# Designing a minibinder for a bacterial tetratricopeptide repeat protein

Target, a bacterial tetratricopeptide repeat protein: MPQKSSPKKKMSPAEQRELDVQIGFVEGLVRRDPGYVDALQLLGDNYTRRGRYNEGLEVDERLAQLEPQNALVFYNLACSYSLTDQFDRAVRALKKAIKLGYRDFNWLTKDPDLRKLRKHPSFQDIAETVRQLKNGQA

Starting binder: SREELEKEVEKQKEFLREKLKKGEISEEVVDLLIALLAKFVEQGGSPEHVREFVRFGLELEKEEAQ

This is the structural model for those sequences.
């Protein structure tokens, strides 16, 4: 008899309902003000926690347009591309984040949202860039 | 600073509870806004952003009540 693996822990139904209520409210804020960066950040996080990865990606793309110099925005965009299996775009976004100053390489190697990207061949460019930056210039 | 942010959050919670006592908003709205304020603190907003968040949320709820 095959032992069933729970491929991933799902939120409880109560947690899902609470998150769906929060999503609906923050969607209303964003409808009223589509450039409200704080609300967009909340909404993107909530979509991703809920498993609504394509909607989270749309929010992260808008945040990248609104804040084109924010390294964390491009890091989160790379995560959304990884979660939606867009690995070439994920690499480009991650390179942009690093160019803008993202340096939490310990988290980059552990982040569950990047797990699929890290297994993909296109990640080799990122791995080399991280190795070079850890070695410094001296 | 984080301390200033947390103080402002507590002020906004008191403000919301006062509106609840006056019957100006429901307990469900207060609970929702307080839960979202906790998430707002986690993402590192400013005291000014916290005040704007509460004001904007209350305005949205008024419009939906009509």
């Amino acid at each position: 008899m095959p032992q069933k693996s729970s491929p991933k822990k799902k939120m409880s139904p109560a947690e899902q309902r609470e998150l769906d209520v929060q999503i609906g409210f923050v969607e209303g804020l964003v409808r009223r003000d589509p450039g409200y960066v704080d609300a967009l950040q909340l909404l993107g996080d909530n979509y991703t926690r809920r498993g609504r990865y394509n909607e989270g990606l749309e929010v992260d793309e808008r945040l990248a347009q609104l804040e084109p110099q924010n390294a964390l925005v491009f890091y989160n965009l790379a995560c959304s591309y990884s979660l939606t299996d867009q690995f070439d775009r994920a690499v480009r976004a991650l390179k942009k984040a690093i160019k803008l100053g993202y340096r939490d390489f310990n988290w980059l190697t552990k982040d569950p949202d990047l797990r699929k990207l890290r297994k993909h061949p296109s990640f080799q460019d990122i791995a080399e860039t991280v190795r070079q930056l850890k070695n410094g210039q001296a | 600073s984080r301390e200033e942010l947390e103080k402002e959050v507590e002020k906004q919670k008191e403000f919301l509870r006062e509106k609840l006592k006056k019957g100006e908003i429901s307990e469900e709205v207060v609970d929702l806004l307080i839960a979202l304020l906790a998430k707002f603190v986690e993402q590192g907003g400013s005291p000014e952003h916290v005040r704007e968040f509460v004001r904007f949320g209350l305005e949205l709820e008024k419009e939906e009540a009509q």

All structures and binding outcomes here are computed predictions rather than measurements.

## 1. Leu60Met

Q: Leu60, in the binder's third helix, rests against target Phe25, Gly28 and Leu29. Does Leu60Met make the binder less sticky?

A: No, it is predicted to be about equally sticky. Methionine keeps those contacts and reaches target Arg32, suggesting that either nonpolar side chain fits. The starting design remains the parent.

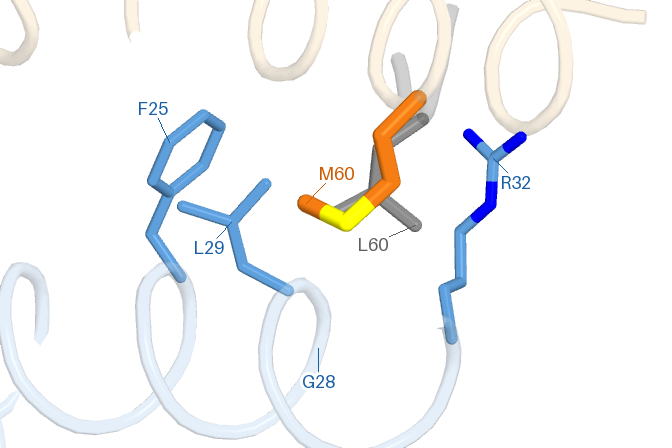
Leu60Met, with the old side chain in gray, the new one in orange, and target Phe25, Gly28, Leu29 and Arg32 in blue. Here and below, any dashes link polar atoms that lie close in one sampled model; a bond that most other predictions lack is treated as absent in the text.

## 2. Glu63His

Q: Binder Glu63, in helix 3, forms a salt bridge with target Arg32. What is the expected outcome of Glu63His?

A: Probably diminished binding. No reliable bound arrangement emerges, plausibly because histidine lacks the negative charge that pairs with arginine.

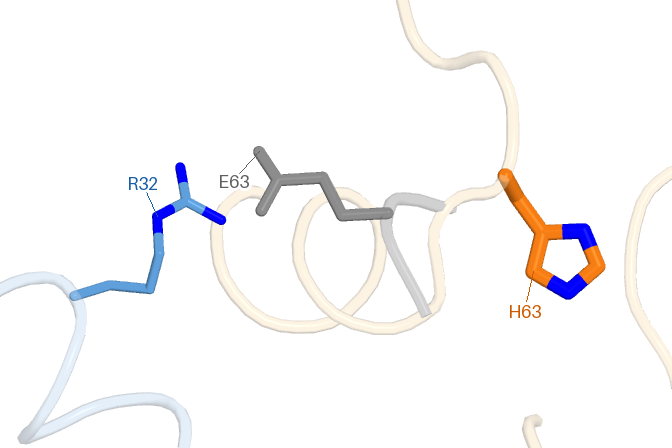
Glu63His, overlaid on the parent's pose, beside target Arg32.

## 3. Phe40Tyr

Q: Binder Phe40, in helix 2, lies against target Asp38. Is predicted binding lower or higher after Phe40Tyr?

A: Lower. The mutant's placement is uncertain, and the added hydroxyl may be hard to accommodate without crowding or burying a polar group.

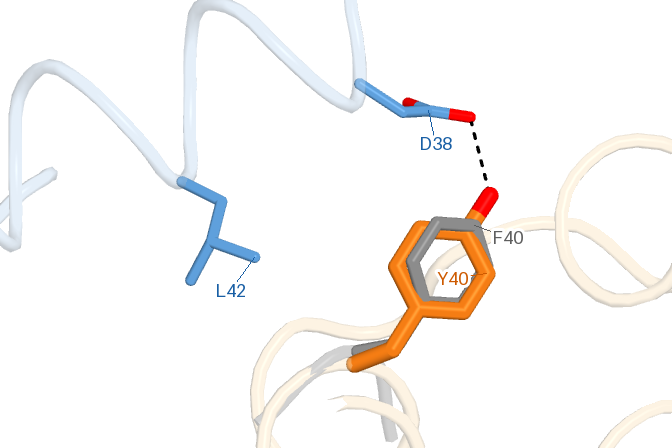
Phe40Tyr with target Asp38 and Leu42.

## 4. Leu36Tyr

Q: Binder Leu36, in helix 2, nestles against target Gln22, Phe25 and Val26. Would Leu36Tyr be a gain or a loss for binding?

A: A predicted loss, with no clear docking position. Tyrosine's rigid ring is probably too bulky for the space leucine fills.

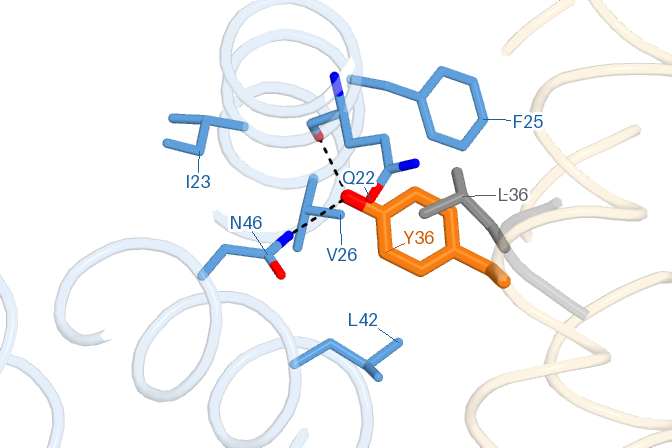
Leu36Tyr among target Gln22, Ile23, Phe25, Val26, Leu42 and Asn46.

## 5. Leu32Arg

Q: Binder Leu32, in helix 2, contacts target Gln22 and Phe25. With Leu32Arg, does the binder become less sticky?

A: Yes, it is modelled as less sticky and cannot be placed reliably. A charged group likely makes a poor substitute for leucine beside the target's hydrophobic Phe25.

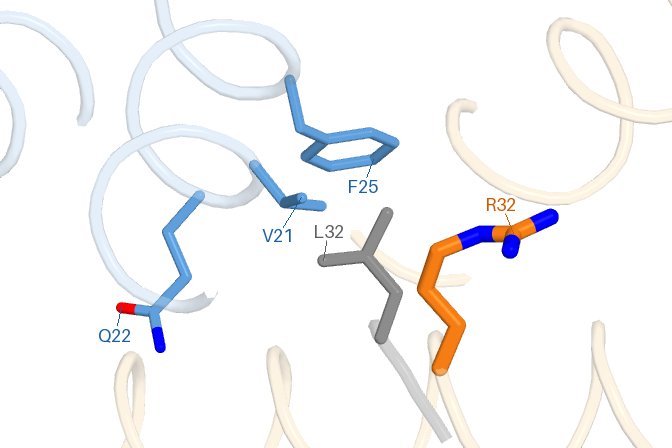
Leu32Arg near target Val21, Gln22 and Phe25.

## 6. Gly57Tyr

Q: Binder Gly57, in helix 3, only grazes target Phe25 and Leu29. What should we expect from Gly57Tyr?

A: Weaker predicted binding, with an ill-defined complex. Glycine's lack of a side chain may let the helix approach the target closely, whereas tyrosine would wedge them apart.

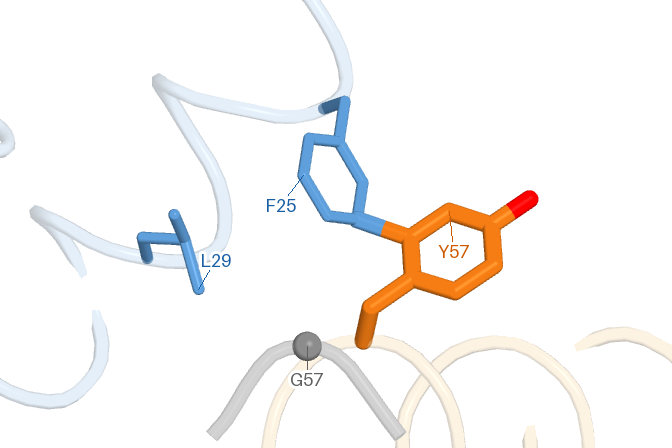
Gly57Tyr beside target Phe25 and Leu29.

## 7. Leu36Ile

Q: Back in helix 2, binder Leu36 meets target Gln22, Phe25 and Val26. Is predicted binding lower or higher after Leu36Ile?

A: Neither; it is essentially the same, and the parent keeps leucine. Isoleucine contacts target Phe25 and Leu42. Binder Phe53 gains contact with target Phe25, while binder Lys39 loses its hydrogen bond to target Asn46. An aliphatic side chain of similar size seems acceptable.

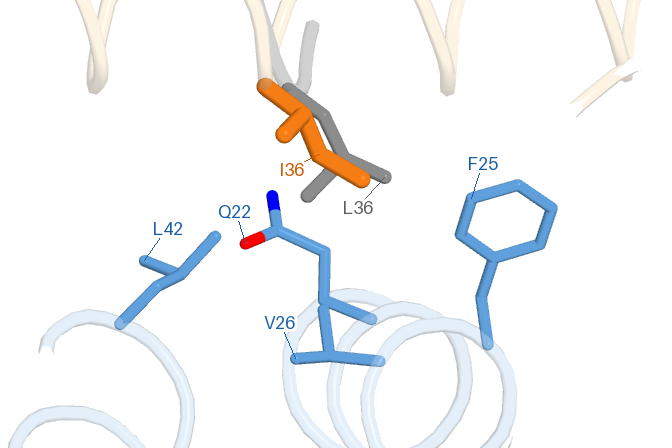
Leu36Ile with target Gln22, Phe25, Val26 and Leu42.

## 8. Lys39Trp

Q: Binder Lys39, in helix 2, touches target Leu42, hydrogen-bonds to target Asn46 and sits near the target's positive Arg49. Would Lys39Trp be a gain or a loss?

A: A large predicted gain, and this mutant becomes the parent. Tryptophan lies against target Gln41 and Leu42. Binder Leu32 now reaches target Val21, though binder Gln43 leaves target Leu42. The broad ring probably buries more surface, and relief of charge repulsion may contribute.

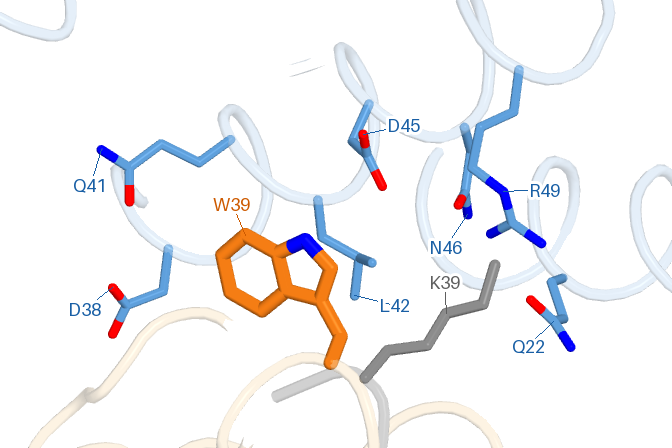
Lys39Trp with target residues including Gln41, Leu42, Asp45, Asn46 and Arg49.

## 9. Trp39Thr

Q: The parent's Trp39 covers target Gln41 and Leu42. Does Trp39Thr leave the binder less sticky?

A: Yes, far less sticky in the prediction. Threonine retains only the contact with target Leu42. Since it is also uncharged, tryptophan's advantage likely depends on its large ring, beyond simply removing lysine's charge.

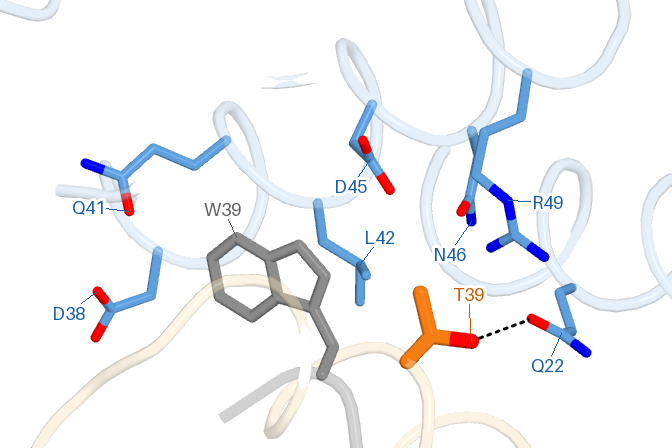
Trp39Thr with target residues including Gln41, Leu42 and Asp45.

## 10. Glu52Leu

Q: Binder Glu52, in helix 3, brushes target Tyr36. What is the expected outcome of Glu52Leu?

A: Probably much diminished binding, with no dependable bound structure. So slight an original contact does not explain the loss.

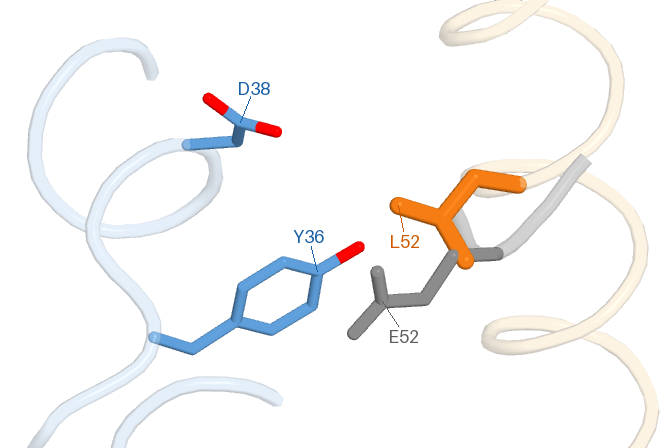
Glu52Leu near target Tyr36 and Asp38.

## 11. Glu61Phe

Q: Binder Glu61, in helix 3, makes only glancing contact with target Phe25 in this parent. Is computed binding lower or higher after Glu61Phe?

A: Much lower, and the binder's position becomes uncertain. The new ring might crowd target Phe25, but the contacts leave the cause open.

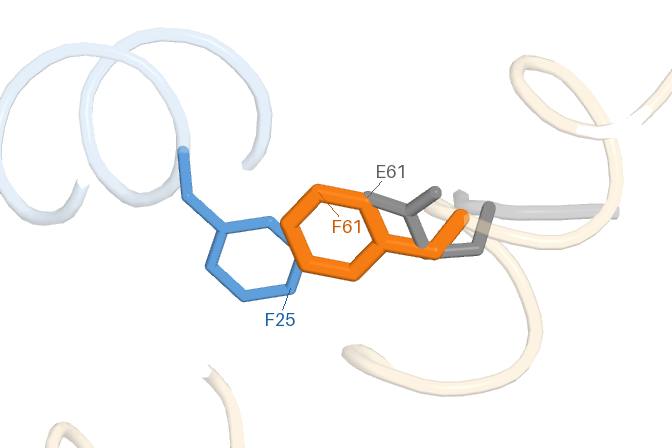
Glu61Phe, overlaid on the parent's pose, beside target Phe25.

## 12. Glu59Gln

Q: Binder Glu59, in helix 3, has no consistent partner on the target. Would Glu59Gln be a gain or a loss?

A: Neither one, as modelled, so glutamate stays. Glutamine also finds no lasting contact, suggesting that this charge matters little in this parent.

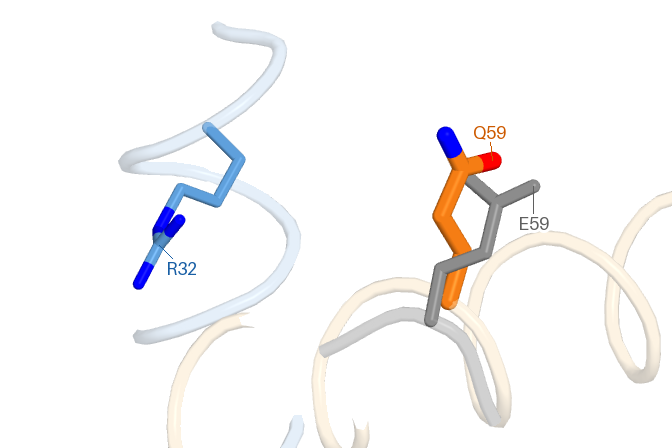
Glu59Gln with target Arg32.

## 13. Phe40Arg

Q: Binder Phe40 presses against target Asp38 from helix 2. With Phe40Arg, does the binder become less sticky?

A: Yes, it is predicted to be far less sticky. Arginine keeps that contact and adds a salt bridge to target Asp38, but packing is lost between binder His49 and target Asp38, and between binder Phe53 and target Leu29. The charge pair apparently cannot repay the disruption around it.

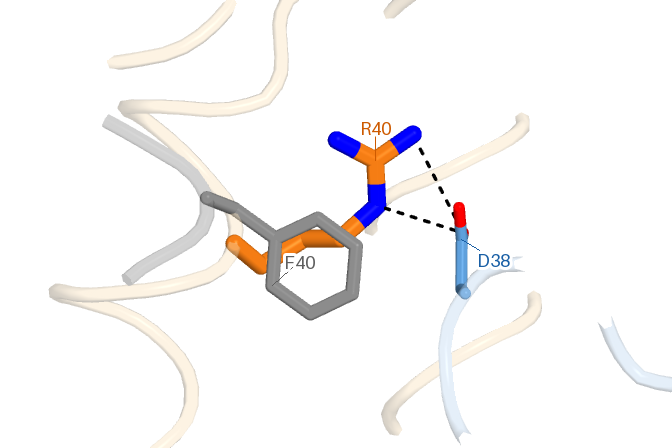
Phe40Arg beside target Asp38.

## 14. Phe56Ile

Q: Binder Phe56, in helix 3, leans on target Leu29 and Tyr36. What outcome is expected for Phe56Ile?

A: Probably much weaker binding, without a well-defined complex. Isoleucine is hydrophobic too, but may lack the reach and flat face needed beside the target's Tyr36.

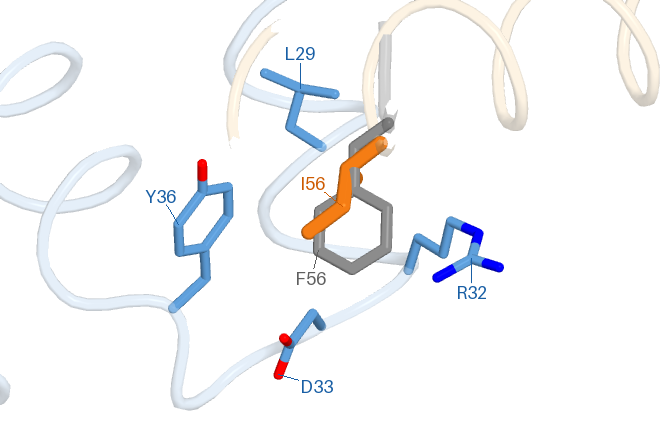
Phe56Ile among target Leu29, Arg32, Asp33 and Tyr36.

## 15. Phe53His

Q: Binder Phe53, in helix 3, contacts target Leu29 and Leu42. Is predicted binding lower or higher after Phe53His?

A: Far lower, with no trustworthy placement. Histidine's smaller, more polar ring probably suits these leucines poorly.

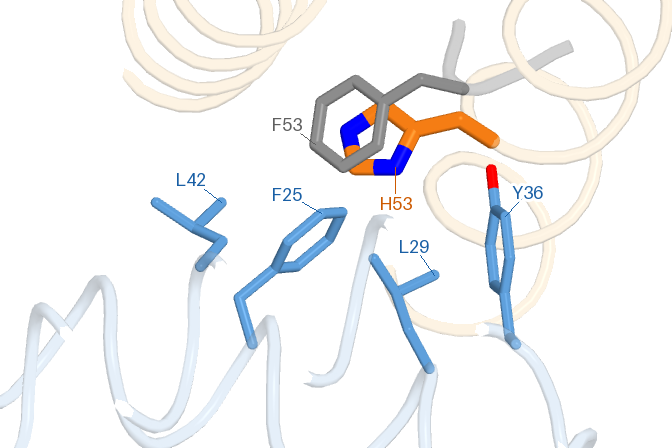
Phe53His with target Phe25, Leu29, Tyr36 and Leu42.

## 16. Leu36Phe

Q: In this parent, Leu36 of helix 2 touches target Gln22, Phe25, Val26 and Leu42. Would Leu36Phe be a gain or a loss?

A: A large predicted loss, and the docking is unclear. Tyrosine also fares poorly here while isoleucine is tolerated, which points to a limit on size and shape.

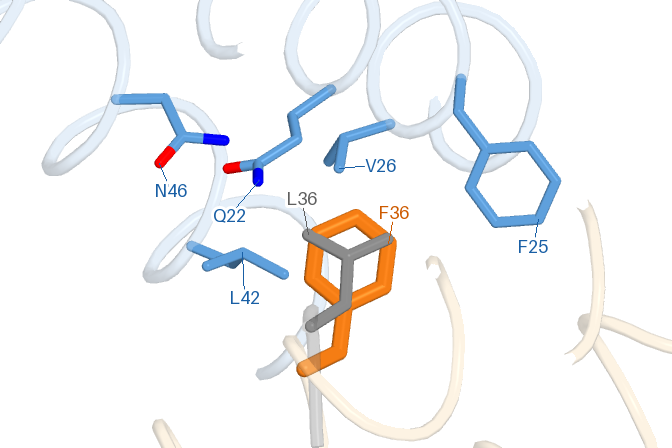
Leu36Phe among target Gln22, Phe25, Val26, Leu42 and Asn46.

## 17. His49Ser

Q: Binder His49, in helix 3, rests against target Asp38 and hydrogen-bonds to it. Does His49Ser make the binder less sticky?

A: No, it is predicted to become stickier, and this mutant is the new parent. Serine only just reaches target Asp38, so the contacts do not explain the gain. A smaller side chain may ease crowding.

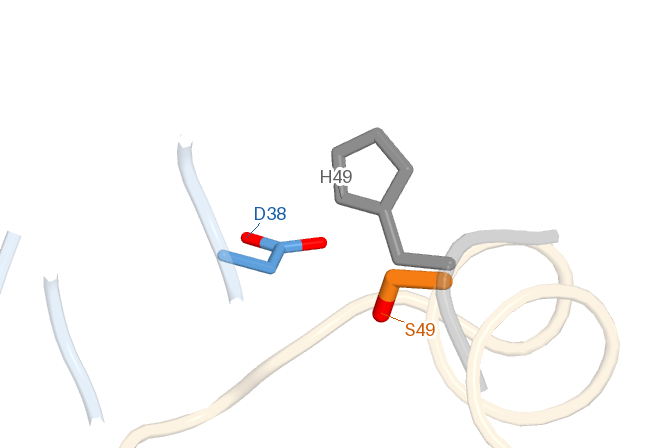
His49Ser beside target Asp38.

## 18. Gly45Lys

Q: Binder Gly45, in the loop between helices 2 and 3, makes no lasting target contact. What is the expected outcome of Gly45Lys?

A: Probably improved binding, and the mutation is kept. Lysine lies along target Asp38, forms a salt bridge with it and hydrogen-bonds to target Gln41. Binder Ser49 gains a hydrogen bond to target Asp38, while binder Phe56 loses packing against target Leu29, Arg32 and Asp33. The new polar links appear to outweigh those losses.

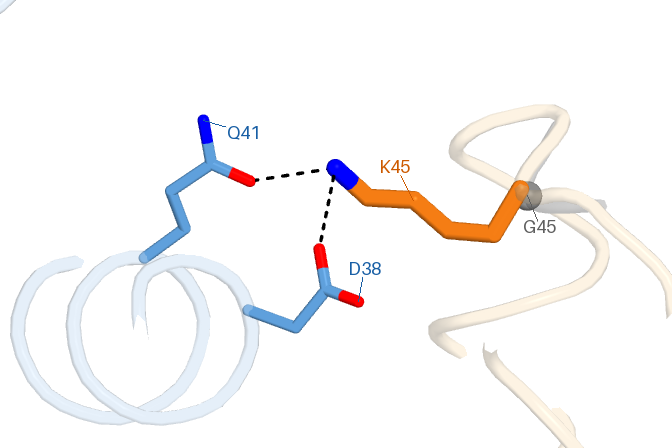
Gly45Lys with target Asp38 and Gln41.

## What this target wants from a binder

The best design carries Lys39Trp, His49Ser and Gly45Lys. It is predicted to bind far better than the start, through a well-defined interface.

Final binder: SREELEKEVEKQKEFLREKLKKGEISEEVVDLLIALLAWFVEQGKSPESVREFVRFGLELEKEEAQ

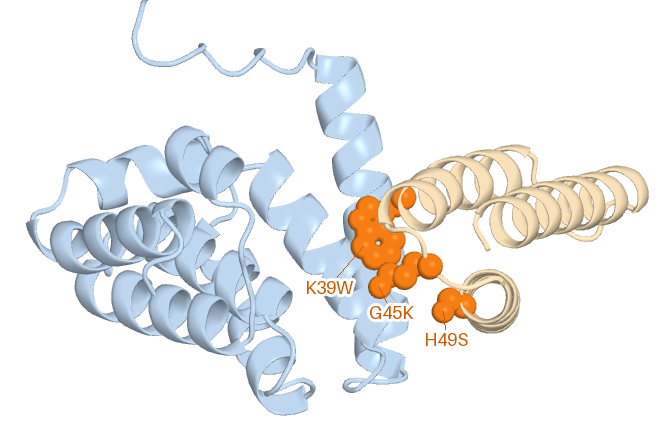
The final complex, with the target in pale blue, the binder in pale orange, and side chains that differ from the start as orange spheres.

The predictions favor a hydrophobic core, with binder Leu32, Leu33, Leu36, Phe53 and Leu60 covering the target's helical surface around Phe25, Leu29 and Leu42. Aliphatic side chains suit binder positions 36 and 60, which tolerate isoleucine and methionine respectively. Phenylalanine is preferred over the alternatives tried at binder positions 40, 53 and 56. Binder position 39 favors a broad tryptophan ring, which in the final model covers target Gln41 and Leu42 and hydrogen-bonds to target Asp45.

Around that core, the predictions favor complementary polar groups. Target Asp38 pairs with the binder's positive Lys45 and small Ser49. Target Arg32 forms salt bridges with binder Glu63 and, in the final model, Glu59, although the latter's charge seems dispensable in an earlier parent.

In the binder, the predictions argue against aromatic rings at positions 36, 57 and 61, more polar side chains at 32, 40 and 53, and a small residue at 39. They also discourage trading Glu52 for leucine or Glu63 for histidine.